Replacing residues in a nanobody against a plasmid maintenance system killer protein

The target is a plasmid maintenance system killer protein from Actinomycetes, or possibly one domain of it: MAFELKFTREADAQVQALNTPAQQKKLRKVQRALARLELDPRYPSLHSHKYSSLSGSQGEEVWDSYVENHTPGAWRIFWHYGPGSNTITVVSITPHPN

The starting binder is a nanobody of 124 residues: EVQLVESGGGLVQPGGSLRLSCAASGFTLSSYDMSWVRQAPGKGLEWIGRIFTIPLILYNPSLESLVTISRDNSKNTLYLQMNSLRAEDTATYYCARHYSDEERRYSDSYFDVWGQGTTVTVSS

Co-folded model of the target and the binder:
């Protein structure tokens, strides 16, 4: 494993909200994107890029990765590197960050 | 005493299926993230998947279609279902417990407890 994922309280709650029968297809797409993120943030389908409108709690630079097709309404994973050298913190999983 | 004990390995024909078990003792399984990992003869460790304390299960993308991880909290047991097995799936299979966030800050490793492994041989 290249990285170990950690989840903020917000991201945890968002994942828990997807764990319903109606949302299972979305949850599977989120799970696939998260597995790719953990293995390699540069995985092509993620289209990872910096997202300057958010920062981590200690000023960390936030990145934006796509869960599905890279359209304006697509669900995104917002994350940053750290804490530590082998961790990624998932900040939010949402179609719109605001 | 914290322990993980894998079982269910053995000889299976190509195309076959196996279900591996990982019995945990000395701790509550659902309180930790857990992984399945394998090591083919003469090769390094390959991560199979991770079940989280939140309702997420992540799989190695290369194995996603072949494996399913589940947990039975009443039996304190983790499972790995493997289908459509091929010779390249021959390996020793381990379950491993992830450090908690507090404990990990003092370690260079992802895992603090390993099982002894169970060997799967896929051969015609």
């Amino acid at each position: 494993m290249a990285f170990e994922l950690k989840f903020t309280r917000e991201a945890d709650a968002q994942v828990q909200a997807l764990n319903t029968p109606a949302q299972q297809k979305k949850l599977r797409k989120v799970q696939r994107a998260l597995a790719r993120l953990e293995l390699d943030p540069r995985y092509p389908s993620l289209h990872s890029h910096k997202y300057s409108s958010l920062s981590g709690s200690q000023g960390e630079e936030v990145w934006d990765s796509y869960v599905e097709n890279h359209t304006p309404g697509a669900w995104r994973i917002f994350w940053h590197y750290g804490p530590g050298s082998n961790t990624i913190t998932v900040v939010s999983i949402t179609p719109h960050p605001n | 005493e914290v322990q993980l004990v894998e079982s269910g390995g053995g000889l299976v024909q190509p195309g076959g299926s196996l279900r591996l078990s990982c019995a945990a003792s000395g701790f509550t399984l659902s309180s930790y993230d857990m992984s399945w990992v394998r090591q083919a003869p003469g090769k390094g460790l390959e991560w199979i998947g991770r079940i989280f304390t939140i309702p997420l299960i992540l799989y190695n993308p290369s194995l996603e279609s072949l494996v399913t991880i589940s947990r039975d909290n009443s039996k304190n047991t983790l499972y790995l279902q493997m289908n459509s097995l091929r010779a390249e799936d021959t390996a020793t299979y381990y379950c491993a417990r992830h450090y908690s966030d507090e404990e990990r800050r003092y370690s260079d490793s992802y895992f603090d407890v390993w099982g002894q492994g169970t060997t799967v041989t896929v051969s015609s």

Positions are numbered sequentially along each chain, without an antibody numbering scheme. The site has a largely nonpolar patch, where target F7 on a strand lies near V15, Q31 and L34 in helices. The binder's CDR2 loop covers this patch. Beside it, the target's N-terminal stretch presents M1 and the charged residues E4 and K6, which meet the binder's CDR3 loop.

Each candidate makes one replacement in the parent sequence, meaning the best design so far, and is compared with it. All structures and effects on binding described here are computed, not measured.

We begin with I to T at position 57 in CDR2, where the isoleucine's backbone forms a hydrogen bond with target Q31. The replacement is predicted to weaken binding greatly. The candidate cannot be placed on the target with confidence. Threonine has the same backbone groups, so the hydrogen bond alone does not explain the loss; the larger, nonpolar isoleucine may help support the loop's shape.

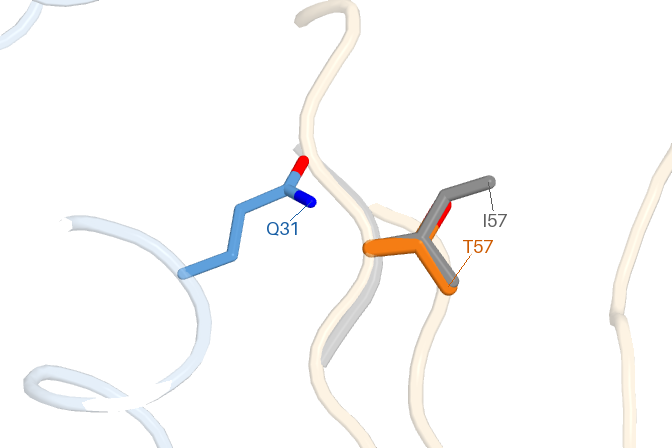
I to T at position 57, overlaid on the parent's pose, with the old side chain in gray, the new one in orange and target Q31 in blue. Only one of the repeated predictions is pictured each time, with dashes for its possible hydrogen bonds; the discussion ignores those that don't recur across predictions.

Also in CDR2, binder F52 rests against target F7. Changing F to H at position 52 leaves predicted binding about the same, and the parent sequence stays. Histidine still contacts F7, which suggests that one flat ring serves about as well as the other here.

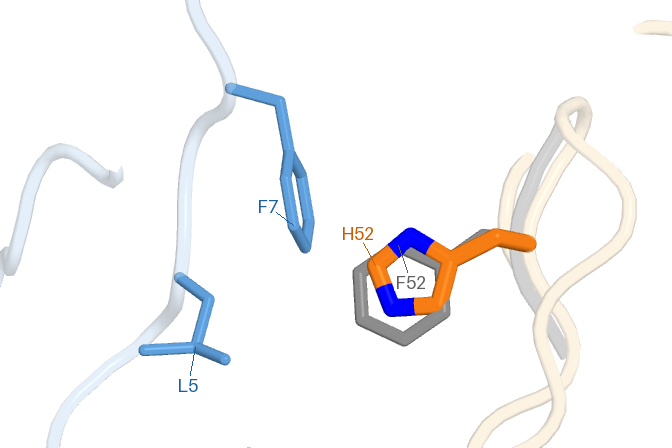
F to H at position 52, with target L5 and F7.

The next candidate has D to G at position 101 in CDR3, where aspartate forms a salt bridge with target K6. This is computed to be strongly unfavorable, and no reliable bound arrangement emerges. Glycine removes the negative charge and gives the backbone more freedom, and either effect could contribute.

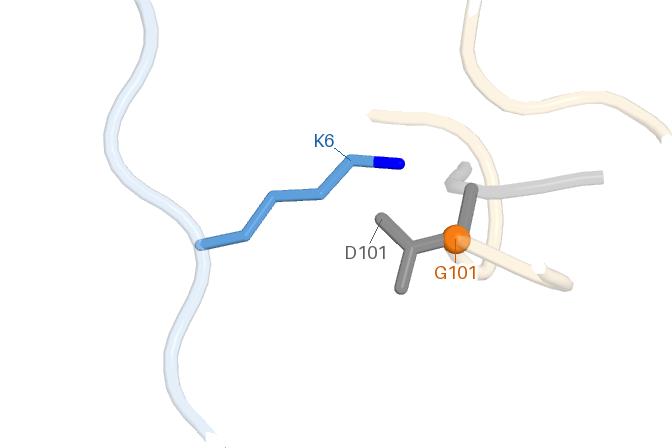
D to G at position 101, with target K6.

Further along CDR3, R104 makes a salt bridge with target E4 and a hydrogen bond with target T87. With R to H at position 104, computed binding is essentially unchanged, and the replacement is not kept. Histidine makes no consistent contact with the target. The arginine's interactions appear dispensable, perhaps because binder R50 and H98 also engage E4.

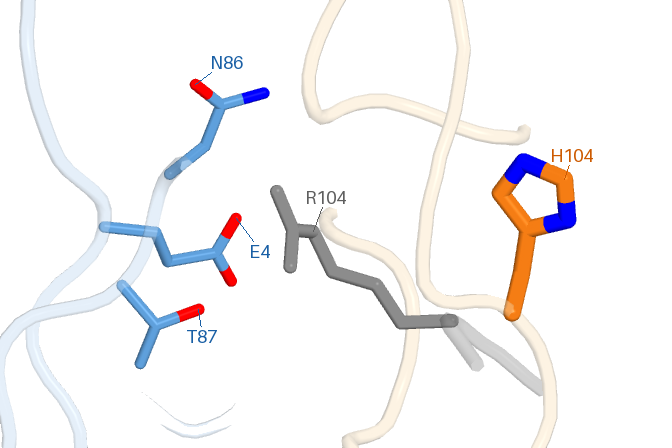
R to H at position 104, with target E4, N86 and T87.

Back in CDR2, consider I to L at position 54, where isoleucine lies against target F7 and D12. The replacement is predicted to strengthen binding, and this candidate becomes the parent sequence. Leucine touches the same residues, while neighboring binder P55 gains contact with target V15 and binder Y110 loses contact with target N86. Leucine branches one carbon further from the backbone than isoleucine does, which may let the loop settle more closely against the helix.

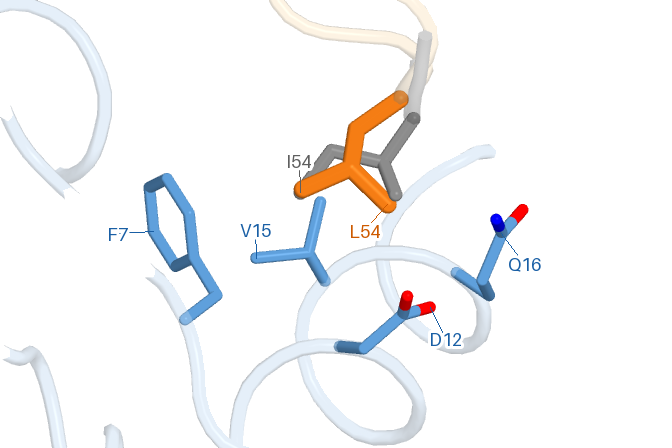
I to L at position 54, with target F7, D12, V15 and Q16.

In this parent sequence, Y110 of CDR3 lies against target E4 and hydrogen bonds to the backbone of target A2. Replacing Y with R at position 110 is computed to be highly unfavorable. The model gives no dependable placement for the binder. Although arginine could in principle pair with E4, a long, flexible, charged chain is probably a poor substitute for the ring and its hydroxyl.

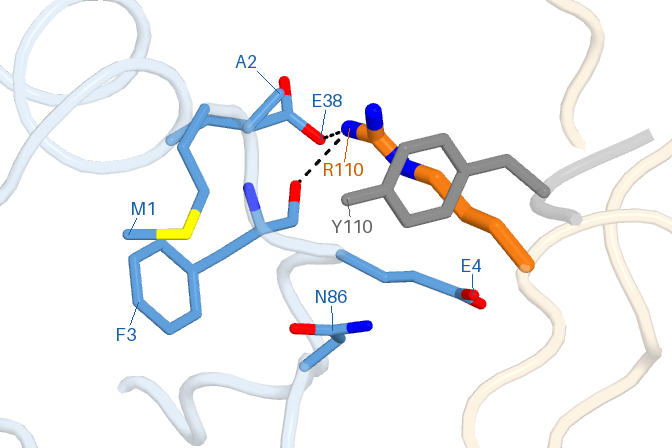
Y to R at position 110, with target M1 through E4, E38 and N86.

Another candidate changes F to L at position 52, where the binder's phenylalanine contacts target F7. Binding is predicted to strengthen greatly, so the parent sequence now carries both L52 and L54. Leucine keeps the F7 contact, binder R50 gains a hydrogen bond to the backbone of target L5, and binder Y110 regains contact with target N86. A plausible reading is that leucine fits beside F7 better than a rigid ring does, leaving its neighbors room to approach the target.

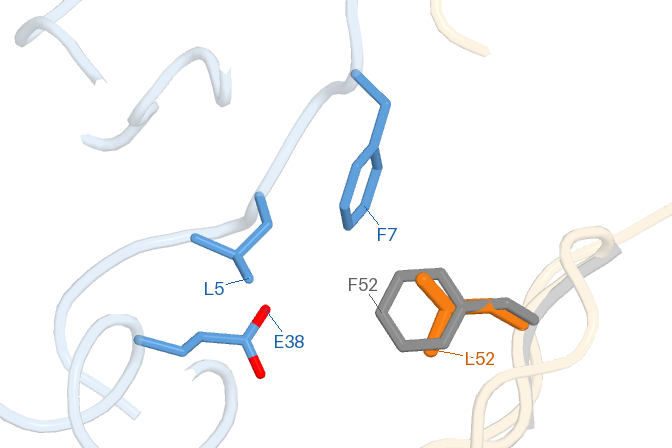
F to L at position 52, with target L5, F7 and E38.

Next is R to Y at position 104, where arginine retains its salt bridge to target E4. The computed effect is about neutral, so arginine stays. Tyrosine leans on target K6 instead, and binder H98 adds close contact with E4. These contacts may offset the lost charge pair, or the position may simply contribute little.

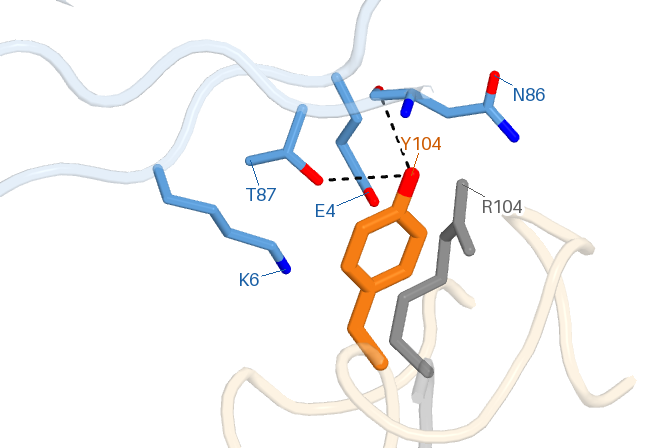
R to Y at position 104, with target E4, K6, N86 and T87.

Binder L56 in CDR2 sits among target F7, V15, Q31 and L34. Changing L to W at position 56 is predicted to weaken binding severely. The candidate has no trustworthy bound structure from which to read contacts. The likely difficulty is that leucine already fills this hollow, leaving too little room for tryptophan's double ring.

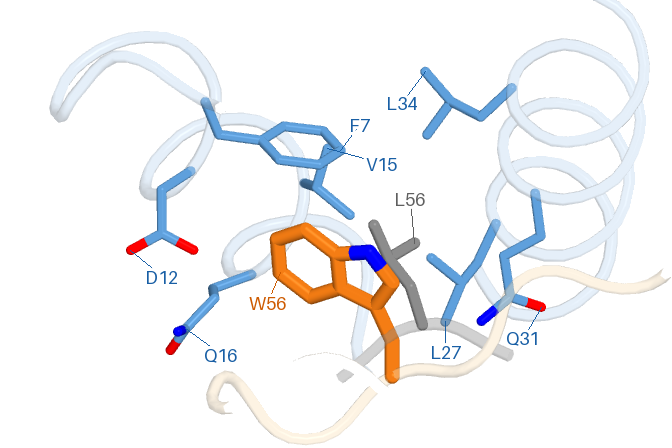
L to W at position 56, with surrounding target residues including F7, V15, Q31 and L34.

Now take L to K at position 54, where leucine touches target F7 and D12. This is computed to be unfavorable. Lysine keeps both contacts and forms a salt bridge with D12, and binder E64 gains one with target R36, but binder R50 loses its hydrogen bond to target L5. A charged group must shed water to enter an interface, and the new pairing may not repay that cost so close to a nonpolar patch.

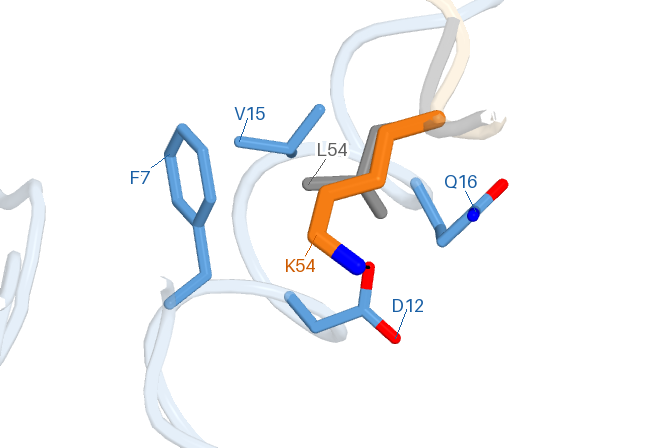
L to K at position 54, with target F7, D12, V15 and Q16.

In CDR3, H98 hydrogen bonds to target E4. The candidate with H to Y at position 98 is predicted to bind more weakly. Tyrosine presses against target M1 and E4 without that hydrogen bond, while binder E64 gains a salt bridge with target R36. The compact polar contact appears to be worth more here than added ring surface.

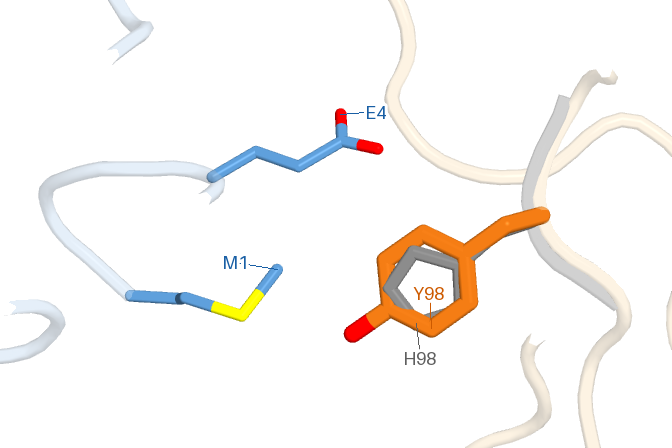
H to Y at position 98, with target M1 and E4.

Binder Y110 now contacts target M1, E4 and N86 and hydrogen bonds to the backbone of target A2. Exchanging Y for T at position 110 is predicted to weaken binding. Threonine only grazes M1 and E4, probably because it is too short to reach where the ring and hydroxyl do. Elsewhere, binder R50 loses its bond to target L5 and binder R104 comes near the like charge of target K6, although binder E64 pairs with target R36.

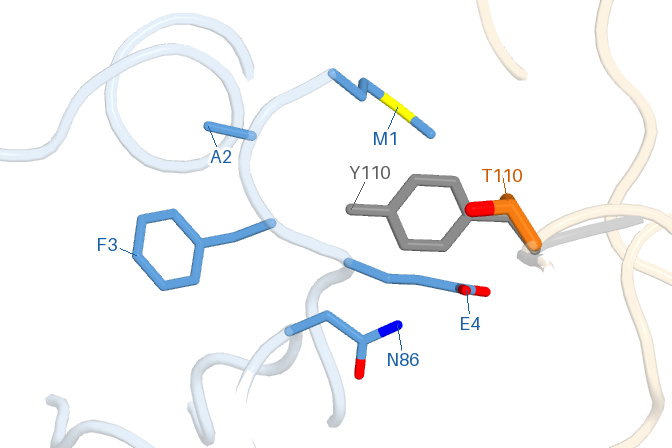
Y to T at position 110, with target M1 through E4 and N86.

The following candidate has L to V at position 56, the leucine surrounded by target F7, V15, Q31 and L34. The computed result is strongly unfavorable. Valine loses F7 and only brushes the others, and the bond from binder R50 to target L5 disappears. Nonpolar character alone seems insufficient, since the side chain must also reach into the hollow.

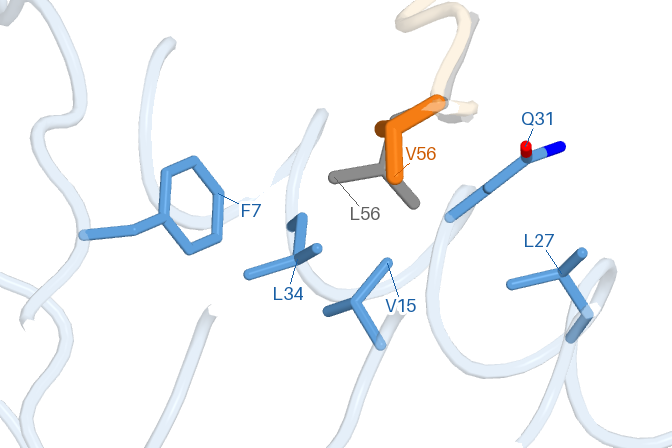
L to V at position 56, with target F7, V15, L27, Q31 and L34.

With L to I at position 52, the leucine against target F7 gives way to its isomer. Predicted binding weakens. Isoleucine still touches F7, but binder R50 no longer bonds to the backbone of target L5. Since size and polarity hardly differ, shape is the likely cause, with a branch next to the backbone fitting less well.

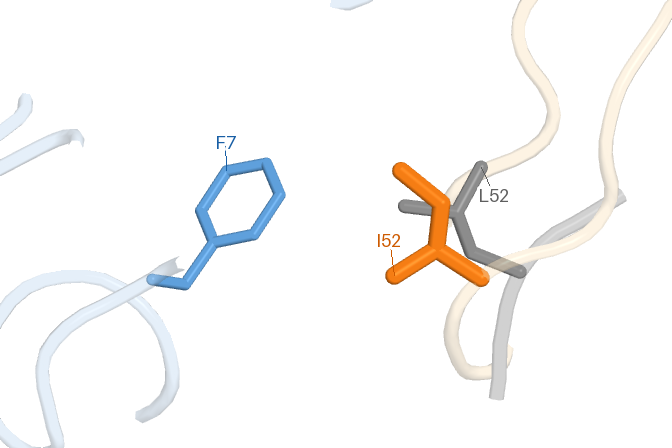
L to I at position 52, with target F7.

Consider L to N at position 56, where the parent's leucine meets target F7, V15, Q31 and L34. This replacement is predicted to weaken binding sharply, and the binder's position on the target becomes uncertain. Asparagine roughly resembles leucine in outline, but its polar amide is probably ill suited to these mostly nonpolar surroundings.

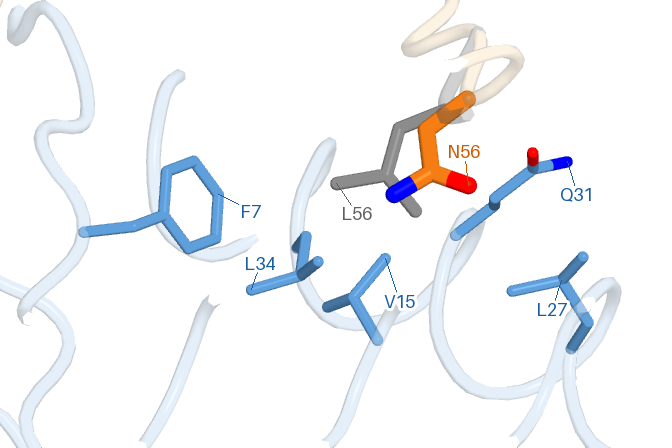
L to N at position 56, overlaid on the parent's pose, with target F7, V15, L27, Q31 and L34.

R to H at position 104 comes up again, now in the parent sequence containing L52 and L54, where the arginine pairs with target E4. It makes no appreciable difference to predicted binding and is not carried forward. Histidine finds no stable partner on the target, and binder R50 loses its hydrogen bond to target L5. That bond can apparently go at little cost, which cautions against using it alone to explain other candidates.

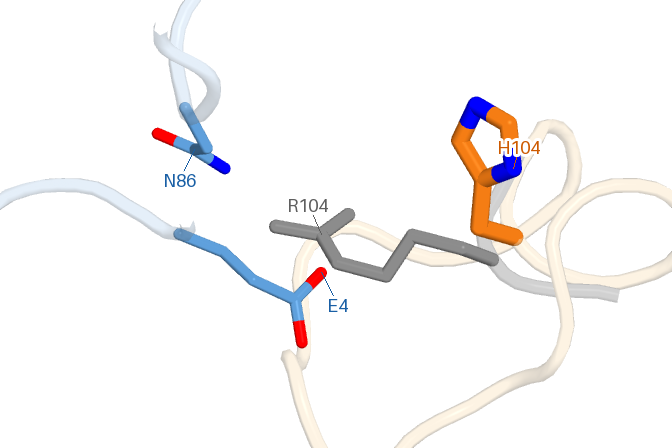
R to H at position 104, with target E4 and N86.

In CDR2, I to P at position 57 replaces the residue whose backbone bonds to target Q31. The change is computed to be very unfavorable. No convincing bound arrangement is found. Proline lacks a backbone amide hydrogen and restricts the chain's angles, so it may disturb both the hydrogen bonding and the loop shape that isoleucine supports.

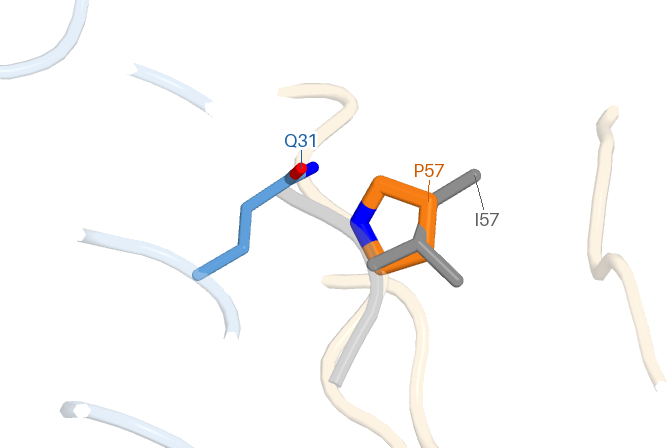
I to P at position 57, with target Q31.

Y to N at position 110 replaces the tyrosine that lies against target M1, E4 and N86 and bonds to the backbone of target A2. Binding is predicted to weaken. Asparagine keeps only the E4 contact, and binder R50 loses its bond to target L5. Like threonine, it seems too small to cover the target's N-terminal stretch.

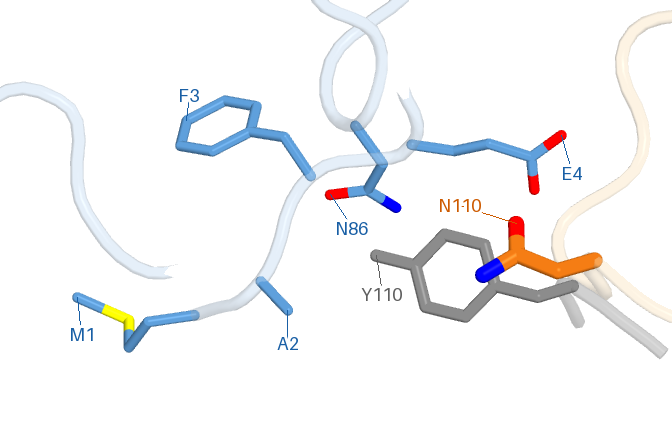
Y to N at position 110, with target M1 through E4 and N86.

The best design overall carries I to L at position 54 and F to L at position 52. It is predicted to bind much more strongly than the starting nanobody, and its interface is modelled with confidence. Its sequence is: EVQLVESGGGLVQPGGSLRLSCAASGFTLSSYDMSWVRQAPGKGLEWIGRILTLPLILYNPSLESLVTISRDNSKNTLYLQMNSLRAEDTATYYCARHYSDEERRYSDSYFDVWGQGTTVTVSS

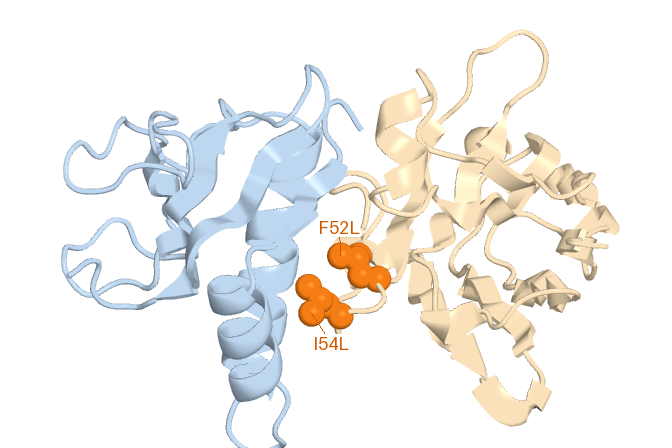
The whole final complex, with the target in pale blue, the binder in pale orange and the side chains of binder L52 and L54 as orange spheres.

Against this target, the predictions favor a CDR2 with closely fitting nonpolar side chains around target F7. Leucine is the best residue tried at binder positions 52, 54 and 56. At position 52 it outperforms rings and isoleucine, and at position 54 it outperforms isoleucine and lysine, even though lysine adds a salt bridge. Position 56 is especially strict, with larger, shorter and polar replacements all strongly disfavored. Position 57, whose backbone meets target Q31, favors isoleucine over threonine or proline.

Along the target's N-terminal stretch, the predictions favor binder H98 for its hydrogen bond to target E4, D101 opposite target K6, and Y110 for its broad ring and its bond to the backbone of target A2. Binder position 104 is tolerant, accepting histidine or tyrosine with little change. Binder R50, P55 and L58 and the framework residues W47, P61 and E64 also contact the target, but their preferences are untested. The changes to avoid are those that alter the fit of the CDR2 leucines, bring charge or polarity into their patch, or trade away the specific contacts of H98, D101 and Y110.